A minibinder for the Enterobacteriaceae DUF1870 family protein

A tyrosine sat in the middle of the binding site on this target, a DUF1870 family protein from Enterobacteriaceae. Its ring projected from a helix that mixed hydrophobic and charged side chains, with an acidic loop nearby. The binder set against this surface was a helical miniprotein of 70 residues.

Target sequence: MNRLALIACRRILFLEVEEAATHIAEVSQRTWRYYESGRTQIPATLAEKMEKLMQYHAVIKERMTKDADEHRQKGEGRQVVPYYLTFEDYQKETGLDDVIGFRLDQSVKASLYLEDKVVFY

Starting binder sequence: SKEESRQVFSALREIFAEARKIPSPRRFIRQAIEIYRVFLDSPESEVGRLAEIARRVLEAVRARRAREAQ

Predicted starting complex, target first:
Amino acid sequence: MNRLALIACRRILFLEVEEAATHIAEVSQRTWRYYESGRTQIPATLAEKMEKLMQYHAVIKERMTKDADEHRQKGEGRQVVPYYLTFEDYQKETGLDDVIGFRLDQSVKASLYLEDKVVFY
Amino acid sequence: SKEESRQVFSALREIFAEARKIPSPRRFIRQAIEIYRVFLDSPESEVGRLAEIARRVLEAVRARRAREAQ
Repeated sequence: MNRLALIACRRILFLEVEEAATHIAEVSQRTWRYYESGRTQIPATLAEKMEKLMQYHAVIKERMTKDADEHRQKGEGRQVVPYYLTFEDYQKETGLDDVIGFRLDQSVKASLYLEDKVVFY
Repeated sequence: SKEESRQVFSALREIFAEARKIPSPRRFIRQAIEIYRVFLDSPESEVGRLAEIARRVLEAVRARRAREAQ
């Protein structure tokens, strides 16, 4: 994984630099910015984590896509789903203390919105 | 190993697919999320155990789905 792929994956996951540094790599923002600038080599363990996260994103997207497709097949139109703007609202609704999970939820739903599969409330 | 990692993701996909077909899936969804959280930080030596745990959750979802179909 090169620096450009790291940047692209972080942005696809909707993670801010601070969130990725803290919750994926357990490093400072400065260290994460060094990975993205190419000043410091990306550790193999970080690359493996990013690959796992990208695969998990695909798994969650597959699930939500099937839910939306089934909803439409029932003649009920596009599935109406909540779009959480803050981590606090995500926690209240799901009971999960999981910043990565929050951003994955946003990222997958945005993708499904783009594909005209869902509408937000 | 990569094969064991693939087995974890395959099991997670199947758990989600089966859980969406039962009326109260929340417990199984939370179990799948927890398996993923542990897997994210797991060394390669632990991945085989996680794959087996995920398979047991999948079996439980399938058993629940079979009972709901009766």

All structures and binding outcomes described here were predicted by computer, and none was measured.

In the starting model, the binder's first helix lay along the target helix. Binder Phe9 rested on the central tyrosine, Tyr56, binder Phe16 covered target Val59 and Ile60, and binder Arg13 and Arg20 paired with acidic side chains. From the second helix, Tyr36, Phe39, Leu40 and Asp41 met the target between Lys49 and Tyr56, while Arg30 and Arg37 reached the region of the acidic loop. Each candidate below was made from the incumbent, meaning the best design up to that point, and was compared with it.

1. Swapping Phe9 to Gln in the binder's first helix was predicted to be very harmful. The phenyl ring had lain against target Lys52, Gln55 and Tyr56, and without it the binder could not be placed reliably. A polar amide was probably a poor substitute on a surface formed by an aromatic ring and the carbon stems of long side chains. The starting design remained the incumbent.

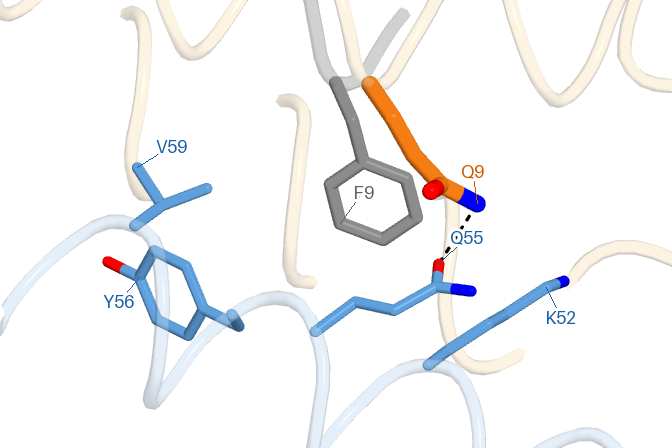
Binder Phe9 to Gln, with the old side chain in gray, the new one in orange, and target Lys52, Gln55, Tyr56 and Val59 in blue. Here and below, any dashes link polar atoms that lie close in one sampled model; the discussion ignores those that don't recur across predictions.

2. The swap of Ile29 to Asn, in the second helix, was predicted to be helpful. Isoleucine had made no lasting contact with the target, and asparagine only grazed target Arg63. A small polar group may have suited this edge of the interface, but so faint a contact did little to explain the gain. This candidate became the incumbent.

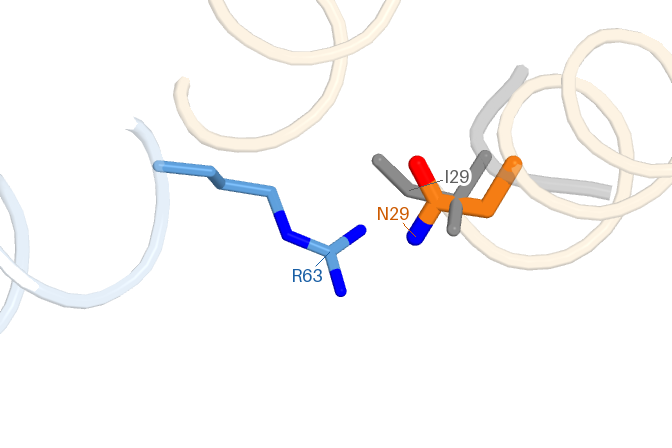
Binder Ile29 to Asn, shown with target Arg63.

3. Changing Glu14 to Asp in the first helix was predicted to be severely harmful. Glu14 had no steady partner on the target, yet shortening it by one methylene left the binder without a dependable pose. The contacts offered no explanation, and the swap was set aside.

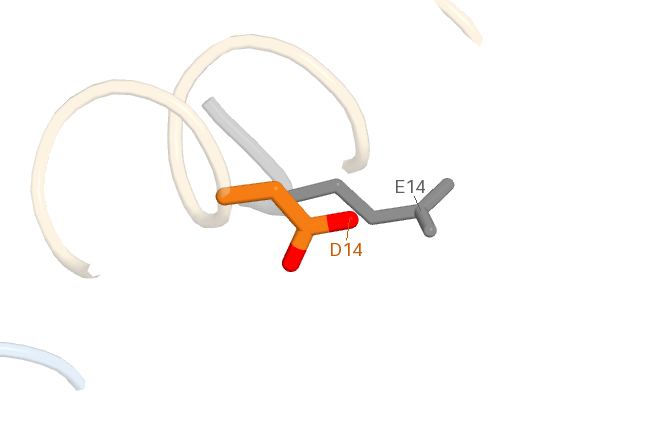
Binder Glu14 to Asp, with no target residue near enough to be drawn.

4. This candidate combined Phe9 to Glu, Arg20 to Lys and Arg30 to Thr, and it was predicted to be very harmful. In the incumbent, Phe9 occupied the patch around target Tyr56, Arg20 formed salt bridges with target Asp67 and Glu70, and Arg30 brushed target Thr94 and Leu96. No convincing arrangement emerged for the variant. Putting a charge in place of the ring was a plausible cause, given candidate 1, but the effects of the three swaps could not be separated. None was kept.

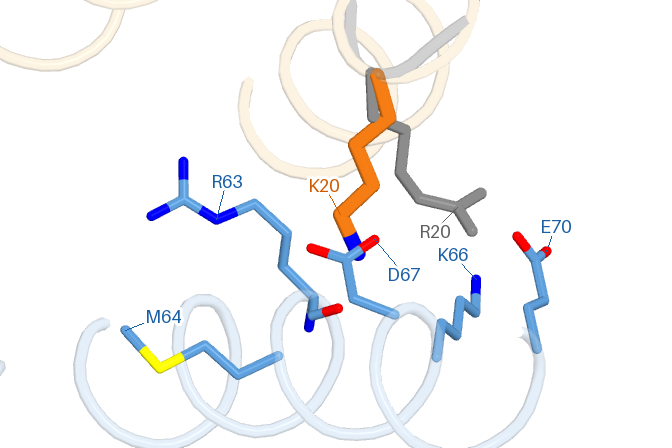
Binder Arg20 to Lys, laid onto the earlier design's pose beside target Arg63, Met64, Lys66, Asp67 and Glu70.

5. A single swap in the first helix, Arg20 to Asn, was predicted to be strongly harmful. Besides pairing with target Asp67 and Glu70, the arginine had leaned on target Lys66. Asparagine, short and neutral, presumably had neither the reach nor the charge to take over, and the binder's position became uncertain. Arg20 stayed.

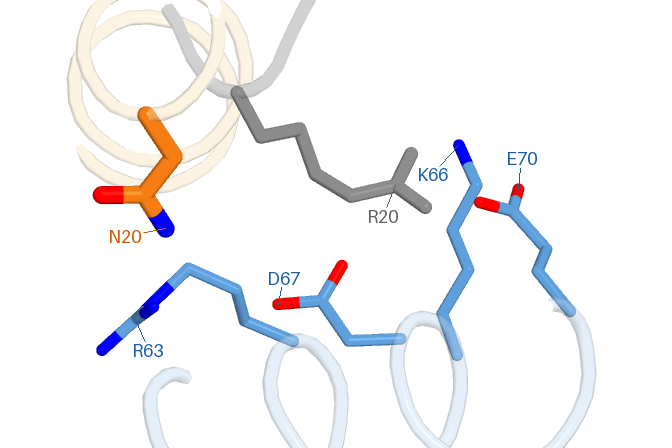
Binder Arg20 to Asn near target Arg63, Lys66, Asp67 and Glu70.

6. Phe16 to Asp, also in the first helix, was predicted to be very harmful. The ring had covered target Val59, Ile60 and Arg63, whereas the aspartate variant found no clear seat on the target. The loss of a broad nonpolar surface, along with the cost of stripping water from a carboxylate, probably outweighed any attraction to Arg63. The incumbent stood.

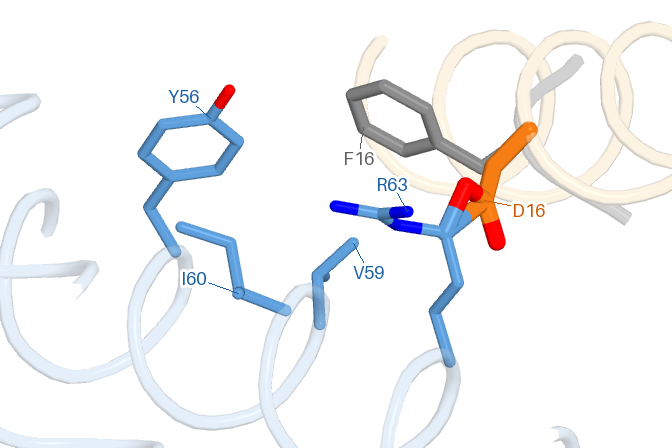
Binder Phe16 to Asp, facing target Tyr56, Val59, Ile60 and Arg63.

7. Made together, Phe9 to Ser, Arg30 to Gln and Arg37 to Lys were predicted to be severely harmful. The swaps removed the ring beside target Tyr56, altered a residue that skimmed target Thr94 and Leu96, and replaced an arginine that both hydrogen-bonded to the backbone of target Asp97 and paired with Asp98. The resulting complex was too uncertain to interpret, and the candidate was dropped. The result agreed with a need for Phe9, although the other swaps may have contributed.

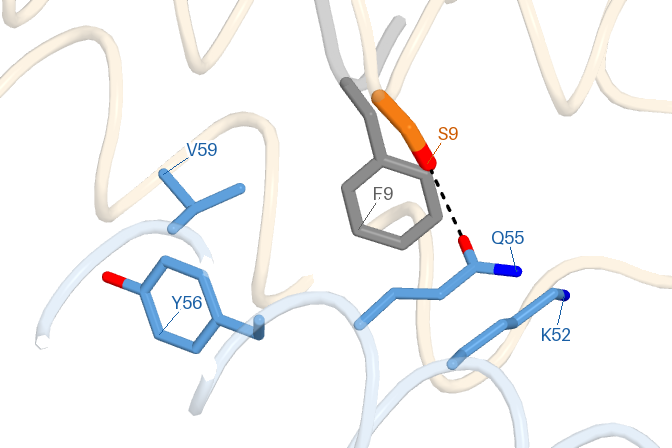
Binder Phe9 to Ser among target Lys52, Gln55, Tyr56 and Val59.

8. The candidate carrying Phe16 to Leu was predicted to be very harmful to binding. Leucine preserved the hydrophobic character of the side chain that had met target Val59, Ile60 and Arg63, but it gave no trustworthy pose. Together with candidate 6, this suggested that the incumbent depended on the size or flat shape of the ring as well as its greasiness. Phe16 was retained.

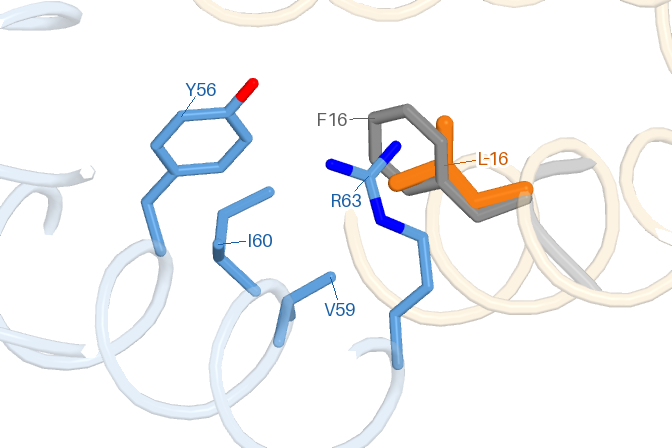
Binder Phe16 to Leu, placed on the earlier design's pose with target Tyr56, Val59, Ile60 and Arg63.

9. Swapping Arg13 to Tyr in the first helix was predicted to be helpful. Arginine had rested on target Val59 and paired with Glu62, whereas tyrosine settled against target Ile60 and Arg63, and the binder shifted. Binder Arg6 took over the salt bridge to target Glu62, binder Phe9 reached target Val59, and binder Glu14 came up against target Arg63. Meanwhile Phe16 left the Val59, Ile60 and Arg63 patch altogether. The tyrosine thus appeared to inherit the job of covering that part of the target with a ring. This candidate became the incumbent.

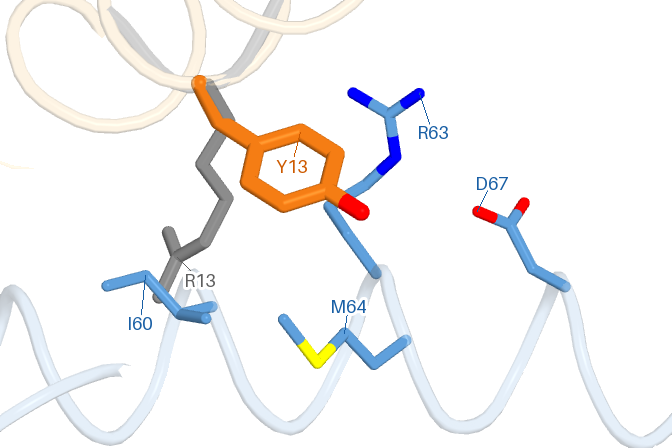
Binder Arg13 to Tyr, with the old binder laid onto the new pose beside target Ile60, Arg63, Met64 and Asp67.

10. Glu14 to Asp, made on this new incumbent, was predicted to be helpful. Glutamate had both lain against target Arg63 and formed a salt bridge with it, and aspartate kept just the bridge. The shorter side chain may have held the charge in place with less flexibility to lose. In candidate 3 the same swap had been made where the position had no target partner, so its value seemed to depend on the pose. Asp14 was carried forward.

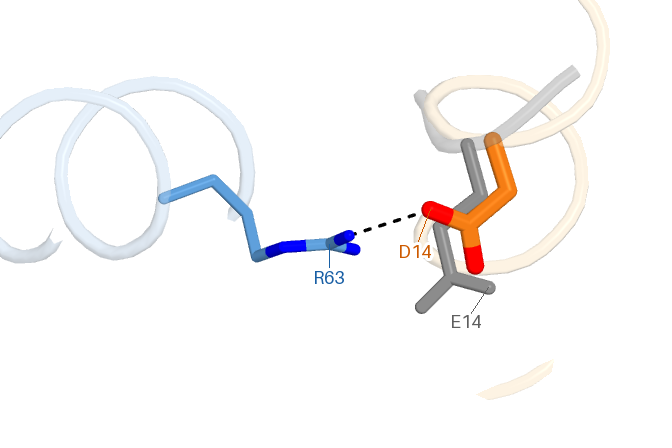
Binder Glu14 to Asp next to target Arg63.

11. In the second helix, Ile33 to Leu was predicted to be harmless, leaving the design about level with the incumbent. Isoleucine had only skirted target Asp97 and Asp98, while leucine sat more firmly against Asp98. A hydrocarbon side chain probably had little to gain from closer contact with an acidic loop. The incumbent was unchanged.

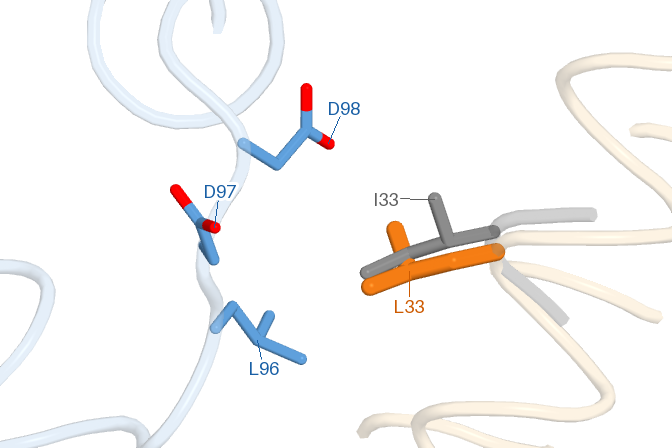
Binder Ile33 to Leu alongside target Leu96, Asp97 and Asp98.

12. Changing Asn29 to Tyr in the second helix was predicted to be harmful. By this stage the asparagine rested on target Leu96. Tyrosine kept that contact, spread onto target Gly95 and hydrogen-bonded to the backbone of Thr94, so the contacts alone did not account for the decline. Since asparagine had also outranked isoleucine, a small polar residue may simply have fitted this position better. Asn29 stayed.

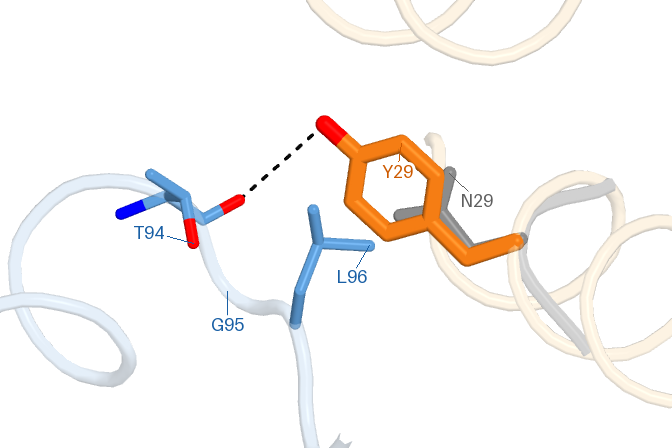
Binder Asn29 to Tyr by target Thr94, Gly95 and Leu96.

13. The swap of Tyr36 to Arg, further along the second helix, was predicted to be helpful. Tyrosine had touched target Leu53, Tyr56 and Ile100. Arginine gave up Leu53, kept the others and added a salt bridge to target Asp98, against which binder Ile33 now also settled. Arginine probably suited this boundary because its carbon stem could lie on the hydrophobic residues while its charged tip met the acidic loop. The candidate took over as incumbent.

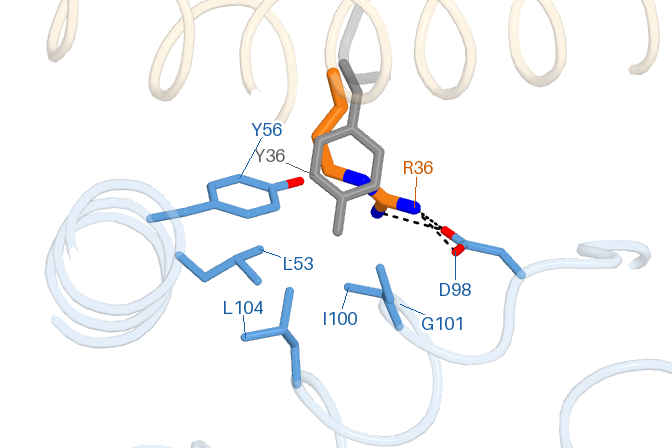
Binder Tyr36 to Arg, surrounded by target Leu53, Tyr56, Asp98, Ile100, Gly101 and Leu104.

14. Ile33 to Trp was predicted to be a harmful swap. Where isoleucine had met only target Asp98, the indole stretched across Leu96, Asp97 and Asp98, and binder Asn29 gained a hydrogen bond to the backbone of target Thr94. As in candidate 12, wider contact with this region accompanied a poorer prediction. The large ring may have crowded the loop or screened its acids from water. The swap was not kept.

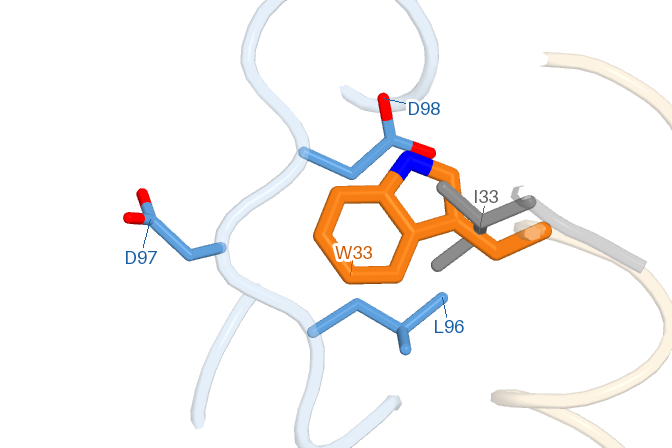
Binder Ile33 to Trp, shown with target Leu96, Asp97 and Asp98.

15. Returning Tyr13 to Arg was predicted to be very harmful. In the incumbent, the tyrosine lay on target Ile60 and Arg63 and hydrogen-bonded to Asp67. Arginine instead touched target Val59 and Arg63 and bonded to the Val59 backbone, while binder Ser10 lost its hydrogen bond to Arg63. Uncovering Ile60 and bringing a positive charge next to Arg63 were likely costs. The result agreed with candidate 9, and Tyr13 remained.

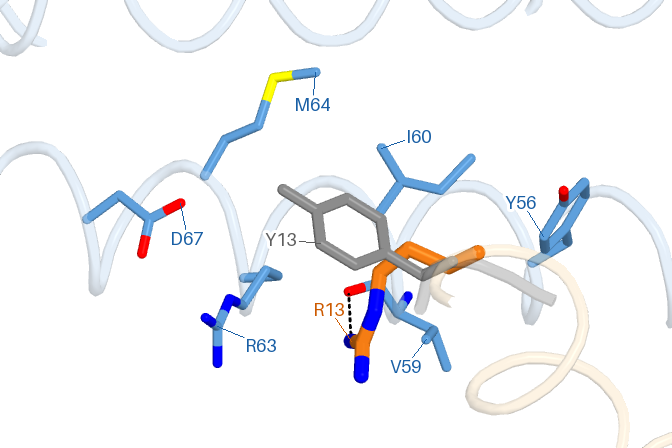
Binder Tyr13 to Arg opposite target Tyr56, Val59, Ile60, Arg63, Met64 and Asp67.

16. Near the end of the second helix, Phe39 to Leu was predicted to be harmless, with no clear change either way. The backbone hydrogen bond from this position to target Lys52 survived, although the packing against that lysine was lost, as was a backbone bond to it from binder Leu40. The phenyl ring therefore seemed to contribute little. The incumbent held its place.

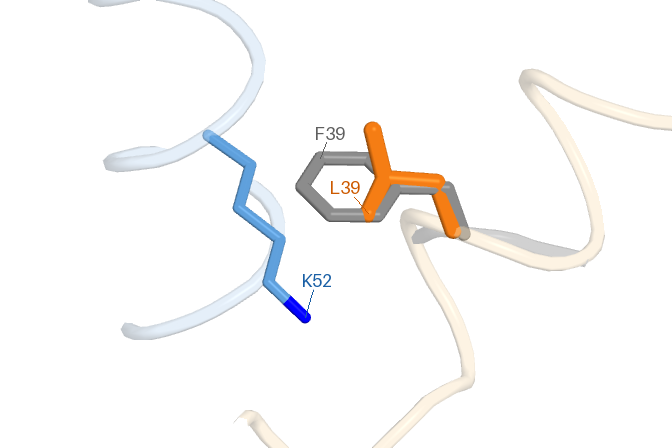
Binder Phe39 to Leu beside target Lys52.

17. This candidate combined Ile33 to Leu, Phe39 to His and Val47 to Ala, and it was predicted to be helpful. Leu33 lay against target Asp98 as isoleucine had, and His39 preserved both the packing and the backbone hydrogen bond with target Lys52. Position 47, in the third helix, had no steady target contact in either form. Elsewhere, binder Ser5 gained a hydrogen bond to target Gln55, and binder Leu40 lost its backbone bond to Lys52. These small changes did not clearly explain the gain. Leu33 alone had been neutral in an earlier incumbent, and no single swap could be credited. All three passed into the new incumbent.

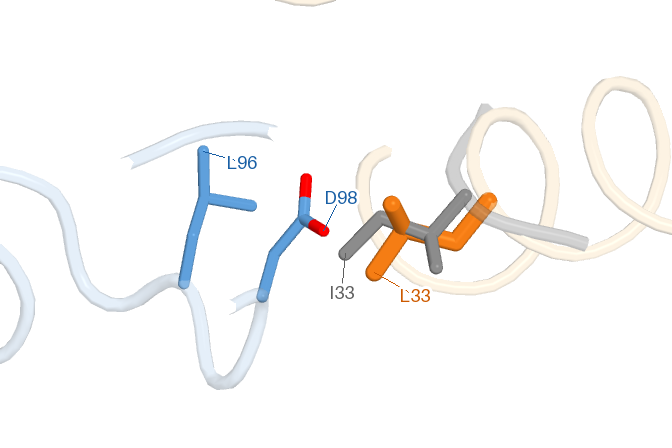
Binder Ile33 to Leu near target Leu96 and Asp98.

18. Swapping Asp14 to Tyr in the first helix was predicted to be severely harmful. Aspartate had formed a salt bridge with target Arg63, and with a bulky neutral ring in its place the binder had no well-defined position. Losing the charge pair was the simplest reading, though crowding may have added to it. Asp14 was retained.

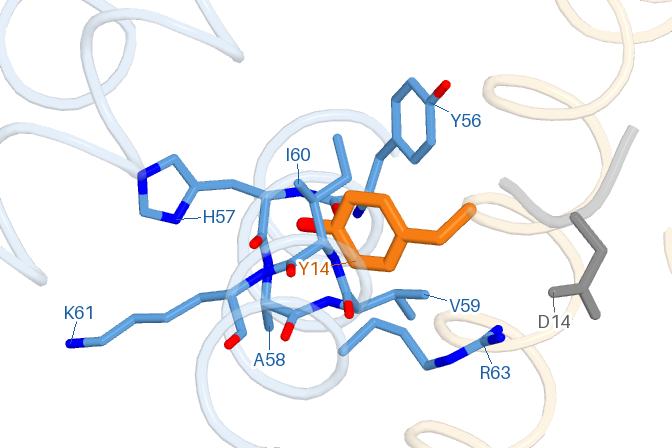
Binder Asp14 to Tyr, laid onto the earlier design's pose with target Tyr56 through Lys61 and Arg63.

19. Ser10 to Val, in the first helix, was predicted to be harmless but to bring no advantage. Serine's hydrogen bond to target Arg63 gave way to nonpolar contact with target Val59, and binder Arg6 lost its own contact with Val59. The gains and losses apparently balanced, and the incumbent kept Ser10.

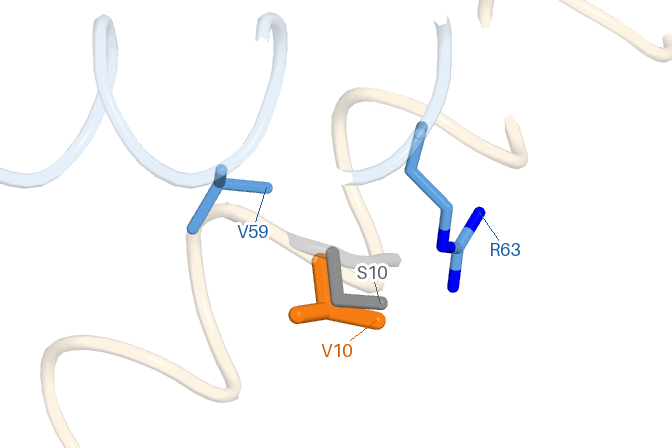
Binder Ser10 to Val, shown with target Val59 and Arg63.

The best design overall was candidate 17, which was predicted to bind far better than the starting design. It carried Arg13 to Tyr, Glu14 to Asp, Ile29 to Asn, Ile33 to Leu, Tyr36 to Arg, Phe39 to His and Val47 to Ala, and its interface was modelled with confidence.

Final binder sequence: SKEESRQVFSALYDIFAEARKIPSPRRFNRQALEIRRVHLDSPESEAGRLAEIARRVLEAVRARRAREAQ

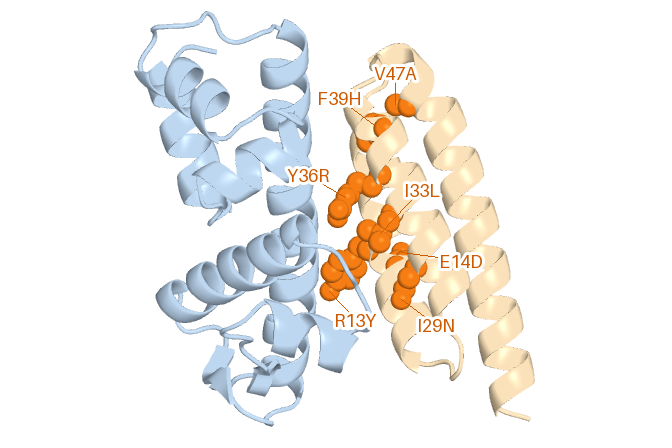
The whole final complex, with the target in pale blue, the binder in pale orange and the side chains that differ from the start as orange spheres.

Against this target, the predictions favored aromatic rings laid along the target helix, with complementary charges around them. Binder Phe9 covered target Lys52, Gln55, Tyr56 and Val59, and every candidate that replaced it fared much worse. At position 13, tyrosine on target Ile60 and Arg63 was preferred to arginine in both directions of the swap. With that ring in place, position 14 did best with a short acid facing target Arg63. On the second helix, arginine was favored at position 36, where it could span target Tyr56, Ile100 and Asp98. The final model also paired binder Arg6 with target Glu62 and binder Asp41 with target Lys49, and set binder Leu40 on target Lys52 and Leu53, although no swap tested those positions.

Beside the target's acidic loop, the predictions favored modest side chains, with asparagine at binder position 29 and leucine or isoleucine at 33. Positions 10 and 39 tolerated the alternatives tried. Binder Phe16 and Arg20 mattered greatly in the early pose, but by the end Phe16 had moved to target Leu96 and Arg20 had left the interface, and neither was retested. The changes to avoid, on these predictions, were polar or smaller replacements for the rings covering the target helix, loss of the acid or addition of a positive charge beside target Arg63, and bulky aromatics against the loop, even when they added contacts.